The surface of FlgB covered by this nanobody comprised a stretch of helix, parts of two strands and the loops beside them. FlgB is a rod protein of the flagellar basal body, here from Undibacterium.

Target sequence: MTHNLQSVTTATVGLALDAATLRHQAIANNIANVNTEGYVPVQINFASYMEQLEQLSAPTQGKGSQKHSIGQLELEPVFDVNGNPAKVSLDTEVAAMAHNTVQYQALIKALNRHYAIMSSAVTDGKK

Starting nanobody: QVQLQESGGGLVQPGGSLRLSCAASGSSSRVILPGWYRQTPGNQRELVATIRSSGRIDYADSLKGRFTISRENAENTVYLQMNSLKPEDTAIYYCKYILRTGQFSLMAYWGQGTQVTVSS

The predicted pose of the binder on its target:
């Protein structure tokens, strides 16, 4: 039970870090192409992210530990309500990049705190 | 560079059928989201149907059941089967391909358009 919870927590933060990294690259590319005719902006495929998250939470019956398949995140094109490629708004993309950077840093801090808690529990148990 | 050519348009009576095709010349391994759009005078292009490499298909709600999109990957060709055509389906039909031009870069390419006219 404890090992499964610890593994799920680490895998969940890892998926979020992978998503944040991919999102940063997509936003940077959108910004770089704000004036490029024919460019189609990209974003994380939310369904692929949710599918990976669901797999991390699902119990596995009759199977050994699942192989970590986290990182099967996909990029998808972004369309407007009429189905045309979305126009890149520089203001929106710059704000999204800043927000994504803050989220990434928060995830790193959460992971470090998780490991510090686990390390403290082991050390106390030795005494 | 990718060039797109639509074919199969023309004049048809109400209730009739047409099959549009769109062939792409160029790299076929980088095509990720082919689709069909249509445009009437004075209006923006509107989605008709798209098909993902995964096989997921999206249709405009009003056309679901009458129009069917399909794809032949070996020839890099996308088709639109239009059944039970109505006068309001009269438009210029465009195919669009989205290509990956870099790891995180996508570009849309549009065909020249083919006229579909539904009239008695």
């Amino acid at each position: 039970m404890t090992h499964n919870l610890q593994s799920v927590t680490t895998a969940t933060v890892g998926l979020a870090l992978d998503a944040a990294t991919l999102r940063h690259q997509a936003i940077a590319n959108n910004i770089a192409n704000v004036n490029t005719e024919g460019y189609v902006p990209v974003q994380i495929n939310f369904a692929s992210y949710m599918e990976q998250l669901e797999q991390l939470s699902a119990p596995t019956q009759g199977k050994g530990s699942q192989k970590h398949s986290i990182g099967q995140l996909e990029l998808e094109p972004v369309f407007d309500v009429n189905g045309n490629p979305a126009k890149v708004s520089l203001d929106t993309e710059v704000a999204a990049m800043a927000h994504n950077t803050v989220q990434y840093q928060a995830l790193i801090k959460a992971l470090n705190r998780h490991y510090a808690i686990m390390s403290s529990a082991v050390t106390d148990g030795k005494k | 560079q990718v060039q797109l050519q639509e074919s199969g348009g023309g004049l048809v009576q109400p209730g009739g059928s047409l099959r549009l095709s769109c062939a792409a010349s160029g790299s076929s391994s980088r095509v990720i989201l082919p689709g069909w759009y249509r445009q009437t005078p004075g209006n923006q292009r509107e989605l008709v149907a798209t098909i993902r490499s995964s096989g997921r298909i999206d249709y405009a709600d009003s056309l679901k059941g009458r129009f069917t999109i399909s794809r032949e990957n070996a020839e890099n060709t996308v088709y639109l089967q239009m059944n039970s055509l109505k006068p309001e389906d009269t438009a210029i039909y465009y195919c669009k391909y989205i290509l990956r031009t870099g790891q995180f870069s996508l570009m849309a390419y549009w065909g020249q358009g083919t006229q579909v006219t539904v009239s008695s």

Every structure was a prediction, and every verdict on binding was computed from those models rather than measured. Residues were numbered sequentially along each chain, not by an antibody scheme. Each variant was made from the best design so far, called the parent. The starting nanobody could not be placed reliably on FlgB, so its contacts were unknown.

Gln103Ala/Ala108Ser removed an amide and added a hydroxyl in the binder's CDR3. The predicted hold on the target was essentially unchanged. Placement remained uncertain, and the parent was kept.

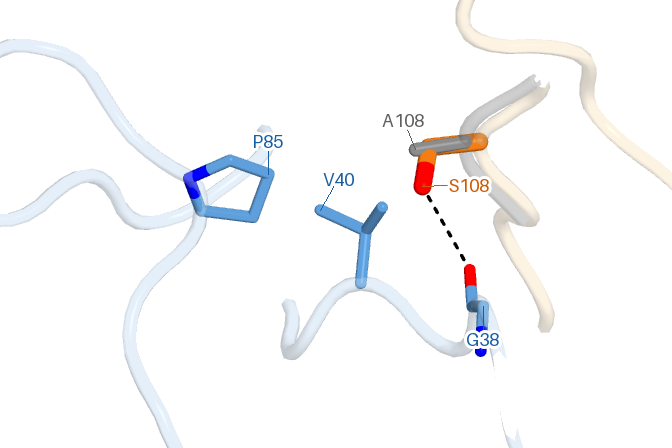
Ala108Ser near target Gly38, Val40 and Pro85, with the old side chain gray, the new one orange and target residues blue. Here and below, any dashes link polar atoms that lie close in one sampled model; the description keeps to bonds found in a majority of the models.

Ser105Thr/Ala108Asp added a methyl group and a negative charge to the same loop. Predicted recognition was poorer than in the parent. Neither model offered dependable contacts to explain why.

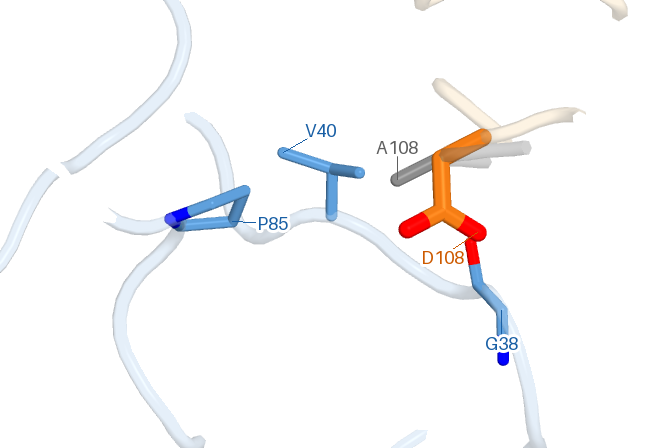
Ala108Asp near target Gly38, Val40 and Pro85.

Ser105Asp/Leu106Ile placed an acid beside a β-branched residue in CDR3. It yielded a looser predicted binder, again without a defined position on FlgB, and the starting design stayed the parent.

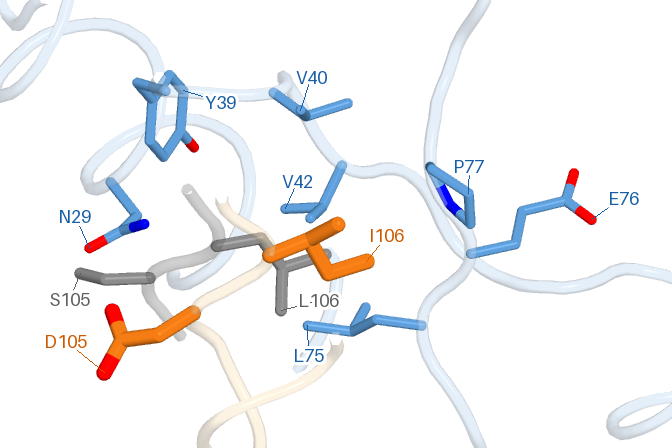
Ser105Asp/Leu106Ile with target Asn29, Tyr39, Val40, Val42 and Pro77.

Phe104Leu/Ser105Thr exchanged a CDR3 ring for an aliphatic side chain and enlarged its neighbor. It raised predicted affinity greatly and became the parent. A defined complex emerged, in which Leu104 lay against Gln25 and Asn29 of the target helix and hydrogen-bonded to Asn29 through its backbone, while Thr105 rested on target Tyr39. Leucine may have fitted the helix better than a rigid ring, though the credit belonged to the pair.

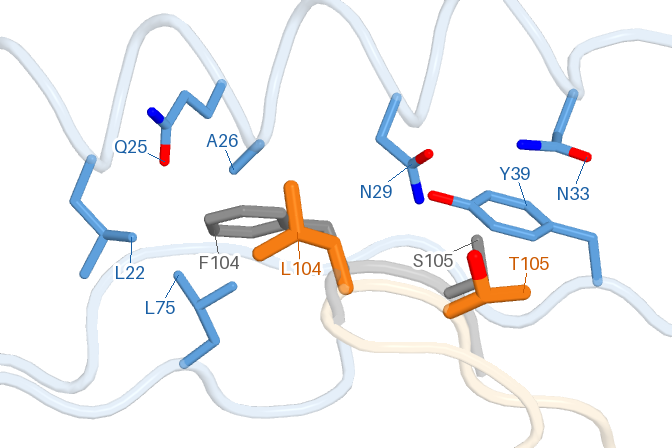
Phe104Leu/Ser105Thr with target Gln25, Asn29 and Tyr39.

Arg52Tyr/Leu106Pro replaced a CDR2 arginine that had no consistent partner and a leucine that touched target Val42 and Pro77 and shared a backbone hydrogen bond with target Val40. In silico, this looked like a large step down. The defined complex was lost, plausibly because proline lacks an amide hydrogen and restricts the backbone.

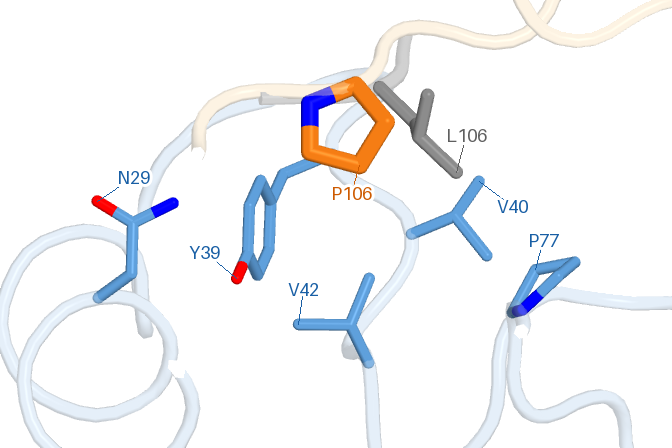
Leu106Pro with target Val40, Val42 and Pro77.

Ile98Gln/Met107His altered two CDR3 residues, the isoleucine lying on target Val40 and Phe79 and the methionine along target Thr36, Gly38 and Tyr39. The modelled hold was much weaker, and no reliable arrangement remained. More polar side chains probably suited these largely nonpolar contacts poorly.

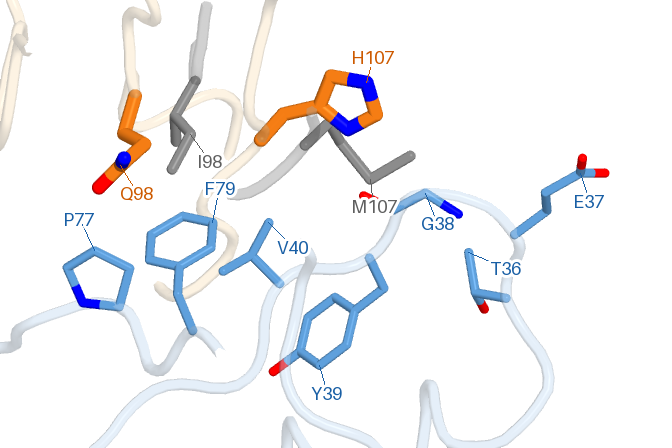
Ile98Gln/Met107His with target Gly38, Tyr39, Val40 and Phe79.

Leu104Phe/Leu106Phe put rings in place of the leucines facing the target helix and target Val42 and Pro77. Predicted recognition fell far below the parent's. As in the starting design, which also carried Phe104, the binder found no settled position, suggesting that one or both sites fitted a ring badly.

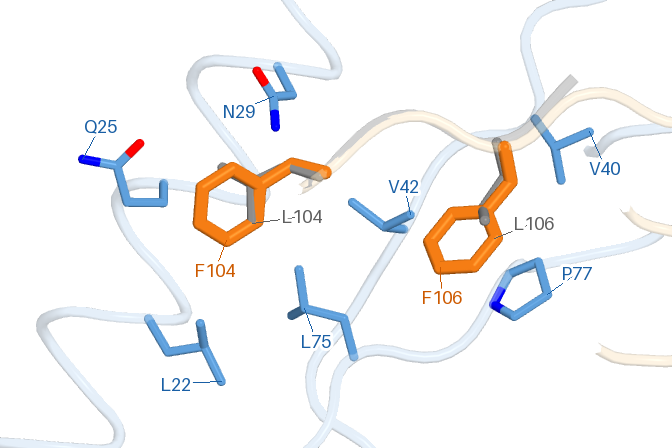
Leu104Phe/Leu106Phe with target Gln25, Asn29, Val42 and Pro77.

Leu33Glu/Thr105Tyr changed the CDR1 leucine touching target Phe79 and the threonine on target Tyr39. The result was a far looser predicted binder that could not be placed with confidence. Charge at a hydrophobic contact or bulk at position 105 could have been responsible.

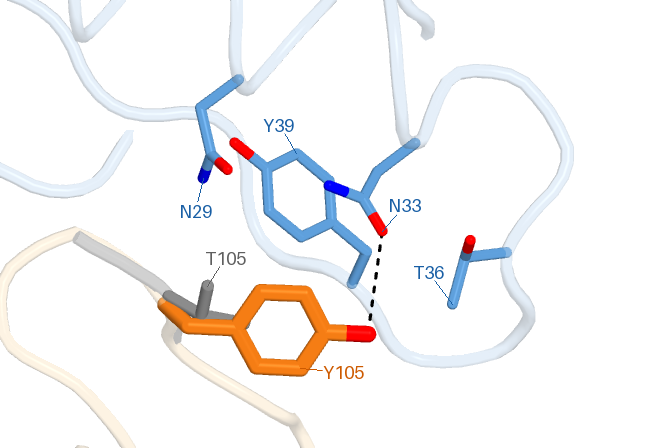
Thr105Tyr with target Asn29, Asn33, Thr36 and Tyr39.

Leu33Glu/Met107Glu put acids at the contacts with target Phe79 and with the target's Thr36–Tyr39 loop. It lowered predicted affinity. Glu33 touched target Pro77 but lay near the like charge of target Glu76, and Glu107 found no lasting partner. The binder shifted, gaining framework contacts with target Asn82 and Asn84 but losing its hydrogen bonds to target Val40 and Gly83 and the Thr105 contact with target Tyr39. Repulsion and lost packing probably both contributed.

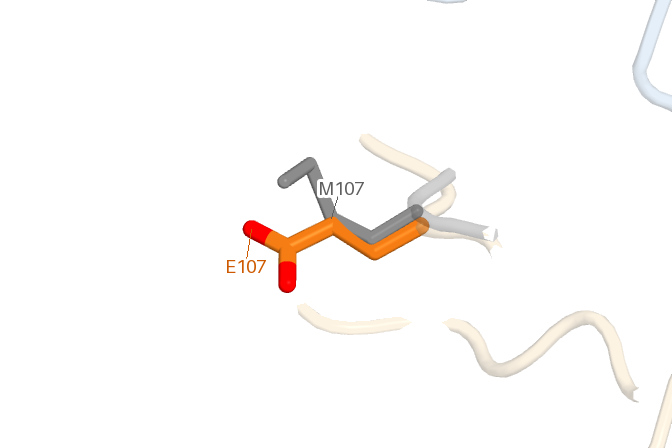
Met107Glu, with the old binder laid onto the new pose and no target residue near enough to draw.

Leu33Ile/Leu106Tyr reshaped the side chain on target Phe79 and enlarged the one on target Val42 and Pro77. By computation, it was a severe setback, leaving no credible complex. Tyrosine may have crowded position 106, although the isoleucine was not tested separately.

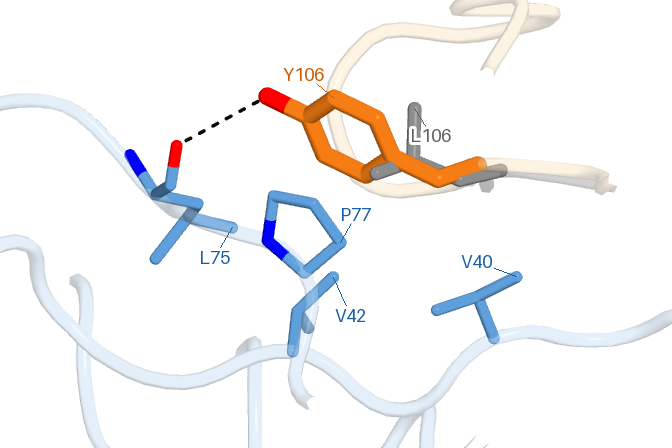
Leu106Tyr with target Val40, Val42, Leu75 and Pro77.

Ile98Phe/Leu104Gly added bulk against target Val40 and Phe79 and removed the side chain lying on the target helix. The predicted hold was much weaker, and the binder's position became uncertain. Glycine would have sacrificed packing and loosened the loop, while the ring may have been too large.

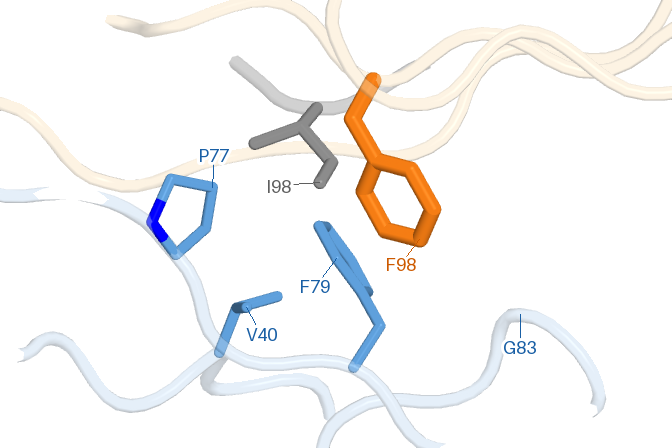
Ile98Phe with target Val40, Pro77 and Phe79.

Leu33Phe/Met107Arg again changed the residues on target Phe79 and the target's Thr36–Tyr39 loop. Predicted recognition was poorer than in the parent. Phe33 met target Glu76 and Pro77 instead of Phe79, and Arg107 only grazed target Glu37, Gly38 and Val40. A new hydrogen bond from binder Lys96 to the target Gly83 backbone apparently did not repay the lost packing.

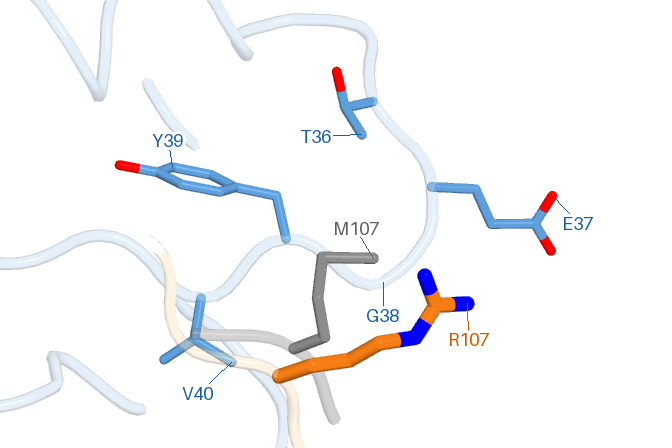
Met107Arg with target Glu37, Gly38, Tyr39 and Val40.

Leu33Trp/Thr105Lys enlarged the residues touching target Phe79 and Tyr39. It yielded a much looser predicted binder with no dependable placement. Either side chain may have exceeded the space available, and the parent still carried only Phe104Leu/Ser105Thr.

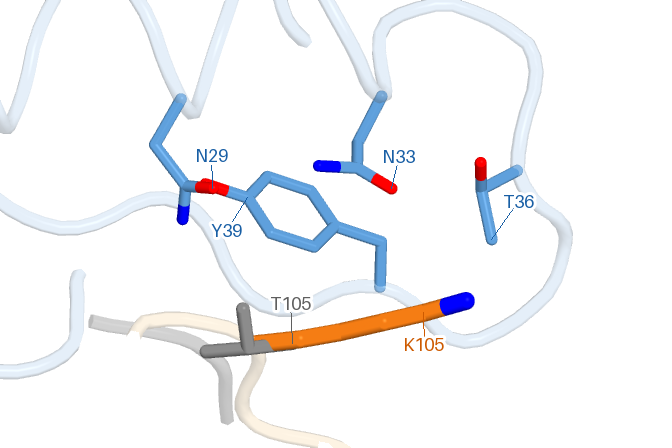
Thr105Lys with target Asn29, Asn33, Thr36 and Tyr39.

Gln103Arg replaced a CDR3 glutamine that made no persistent contact. It raised predicted affinity and was carried forward. Arg103 hydrogen-bonded to target Gln25, probably because its longer side chain could reach the helix. As a single mutation, it could be credited with the gain.

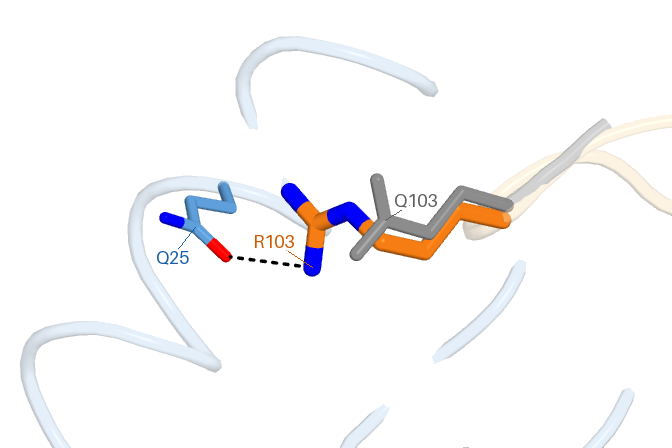
Gln103Arg with target Gln25.

Arg103Leu/Leu104Ser replaced that hydrogen-bonding arginine and the leucine against target Gln25 and Asn29. In the models, this was a major decline, with no well-defined complex. Both side chains gripping this part of the helix had gone, a likely cause.

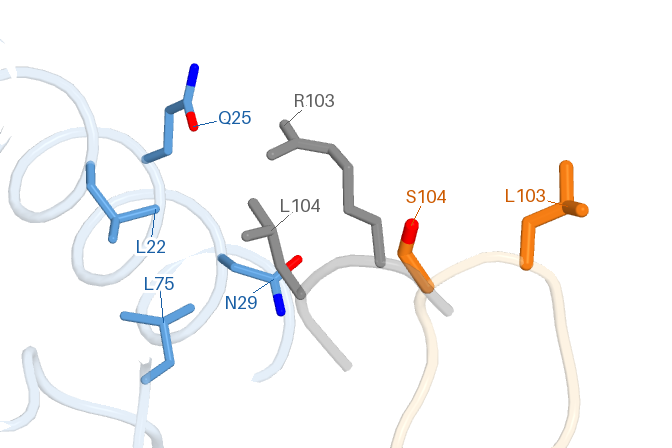
Arg103Leu/Leu104Ser laid onto the earlier design's pose, with target Leu22, Gln25, Asn29 and Leu75.

Leu104Ile/Thr105Arg changed the same leucine and the threonine, which in this parent both touched target Tyr39 and hydrogen-bonded to target Asn29. The predicted hold was far weaker. Yet Ile104 kept the helix contacts and added target Leu75, while Arg105 stayed on target Tyr39 and bonded to target Asn33 instead of Asn29. The contacts did not explain so large a loss.

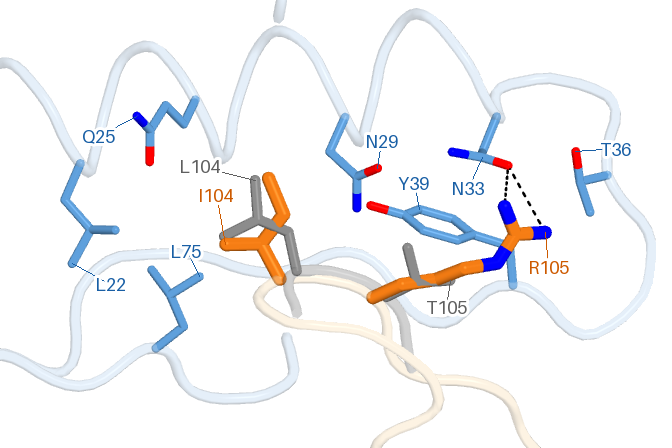
Leu104Ile/Thr105Arg with target Gln25, Asn29, Asn33, Tyr39 and Leu75.

Lys96Tyr/Leu106Val replaced a CDR3 lysine that brushed target Phe79 and Pro85 and shortened the leucine on target Val42 and Pro77. Predicted recognition was poorer than in the parent. Tyr96 rested on target Pro85, and Val106 kept the backbone bond and touched target Val40 and Val42, but no longer reached Pro77. Binder Arg100 gained a bond to the target Leu75 backbone, while framework Tyr37 and Gln44 lost contacts with the target's Asn82–Asn84 loop. Those losses seemed to outweigh the gains.

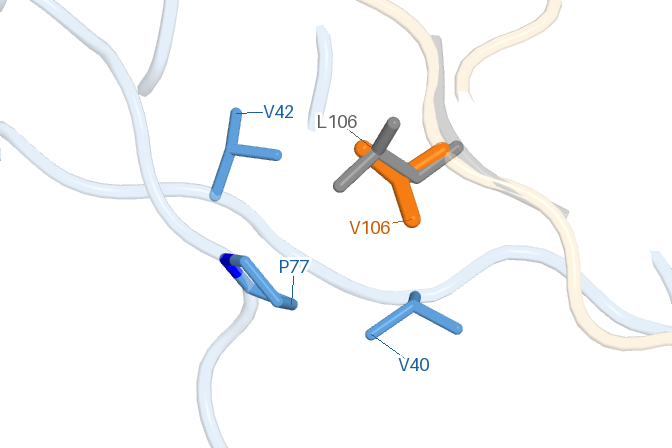
Leu106Val with target Val40, Val42 and Pro77.

Leu33His/Arg52Ser changed the leucine on target Phe79 and shortened the unengaged CDR2 arginine. It yielded a far tighter predicted binder and became the parent. His33 lay against both target Pro77 and Phe79, while Ser52 remained unengaged. Binder Ile98 also gained target Pro77, and Trp110 gained target Pro85. A compact ring may have bridged the two target rings as phenylalanine had not, but the serine's share was unresolved.

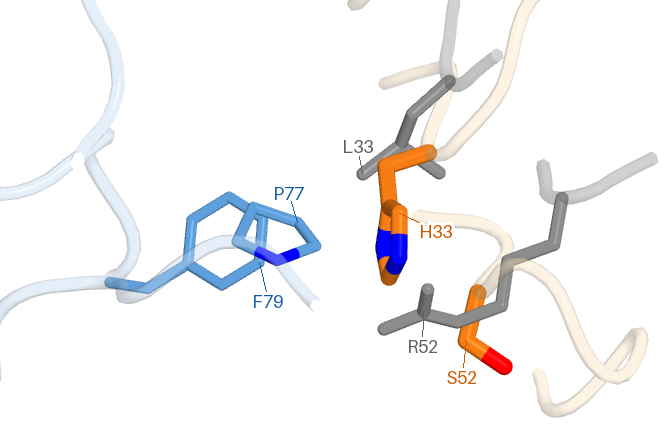
Leu33His/Arg52Ser with target Pro77 and Phe79.

The best design overall therefore carried Leu33His/Arg52Ser/Gln103Arg/Phe104Leu/Ser105Thr. It had a confidently modelled interface and was predicted to bind far better than the starting nanobody.

Final sequence: QVQLQESGGGLVQPGGSLRLSCAASGSSSRVIHPGWYRQTPGNQRELVATISSSGRIDYADSLKGRFTISRENAENTVYLQMNSLKPEDTAIYYCKYILRTGRLTLMAYWGQGTQVTVSS

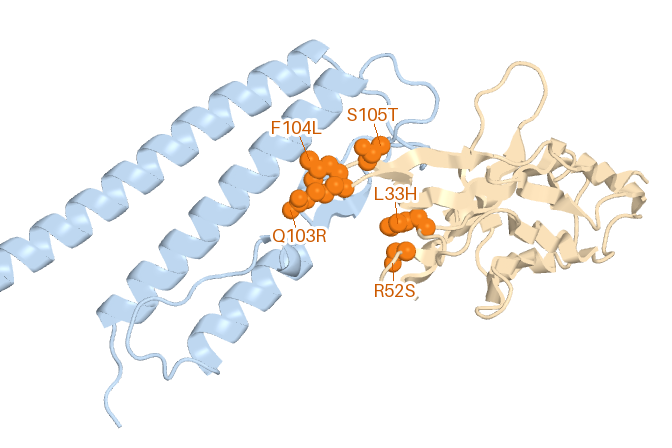
The whole final complex, with the target pale blue, the binder pale orange and side chains that differ from the start as orange spheres.

The predictions favored a CDR3 that joined backbone hydrogen bonds to moderately sized, mostly nonpolar side chains. Leu104 covered target Gln25, Asn29 and Leu75, and compact Thr105 bonded to target Asn29 beside Tyr39. Leu106 spanned target Val42 and Pro77, Met107 lay on target Gly38 and Tyr39, and the backbones of Leu106 and Ala108 paired with target Val40 and Gly38. Arginine was favored at 103, although its bond to target Gln25 was not evident in the final model.

The target's Pro77–Phe79 patch was best served by aliphatic Ile98 and the small ring of His33, accompanied by Ser52. Framework Tyr37, Gln44, Arg45 and Leu47 hydrogen-bonded to the target's Asn82–Asn84 loop, while Lys96 and Trp110 met target Pro85.

The models disfavored variants with aromatic or very small residues at binder position 104, bulky or charged ones at 105, proline or aromatics at 106, charge at 107, or an acid at 33 near target Glu76. Because these were all tested alongside other mutations, they were cautions about combinations more than rules for single residues.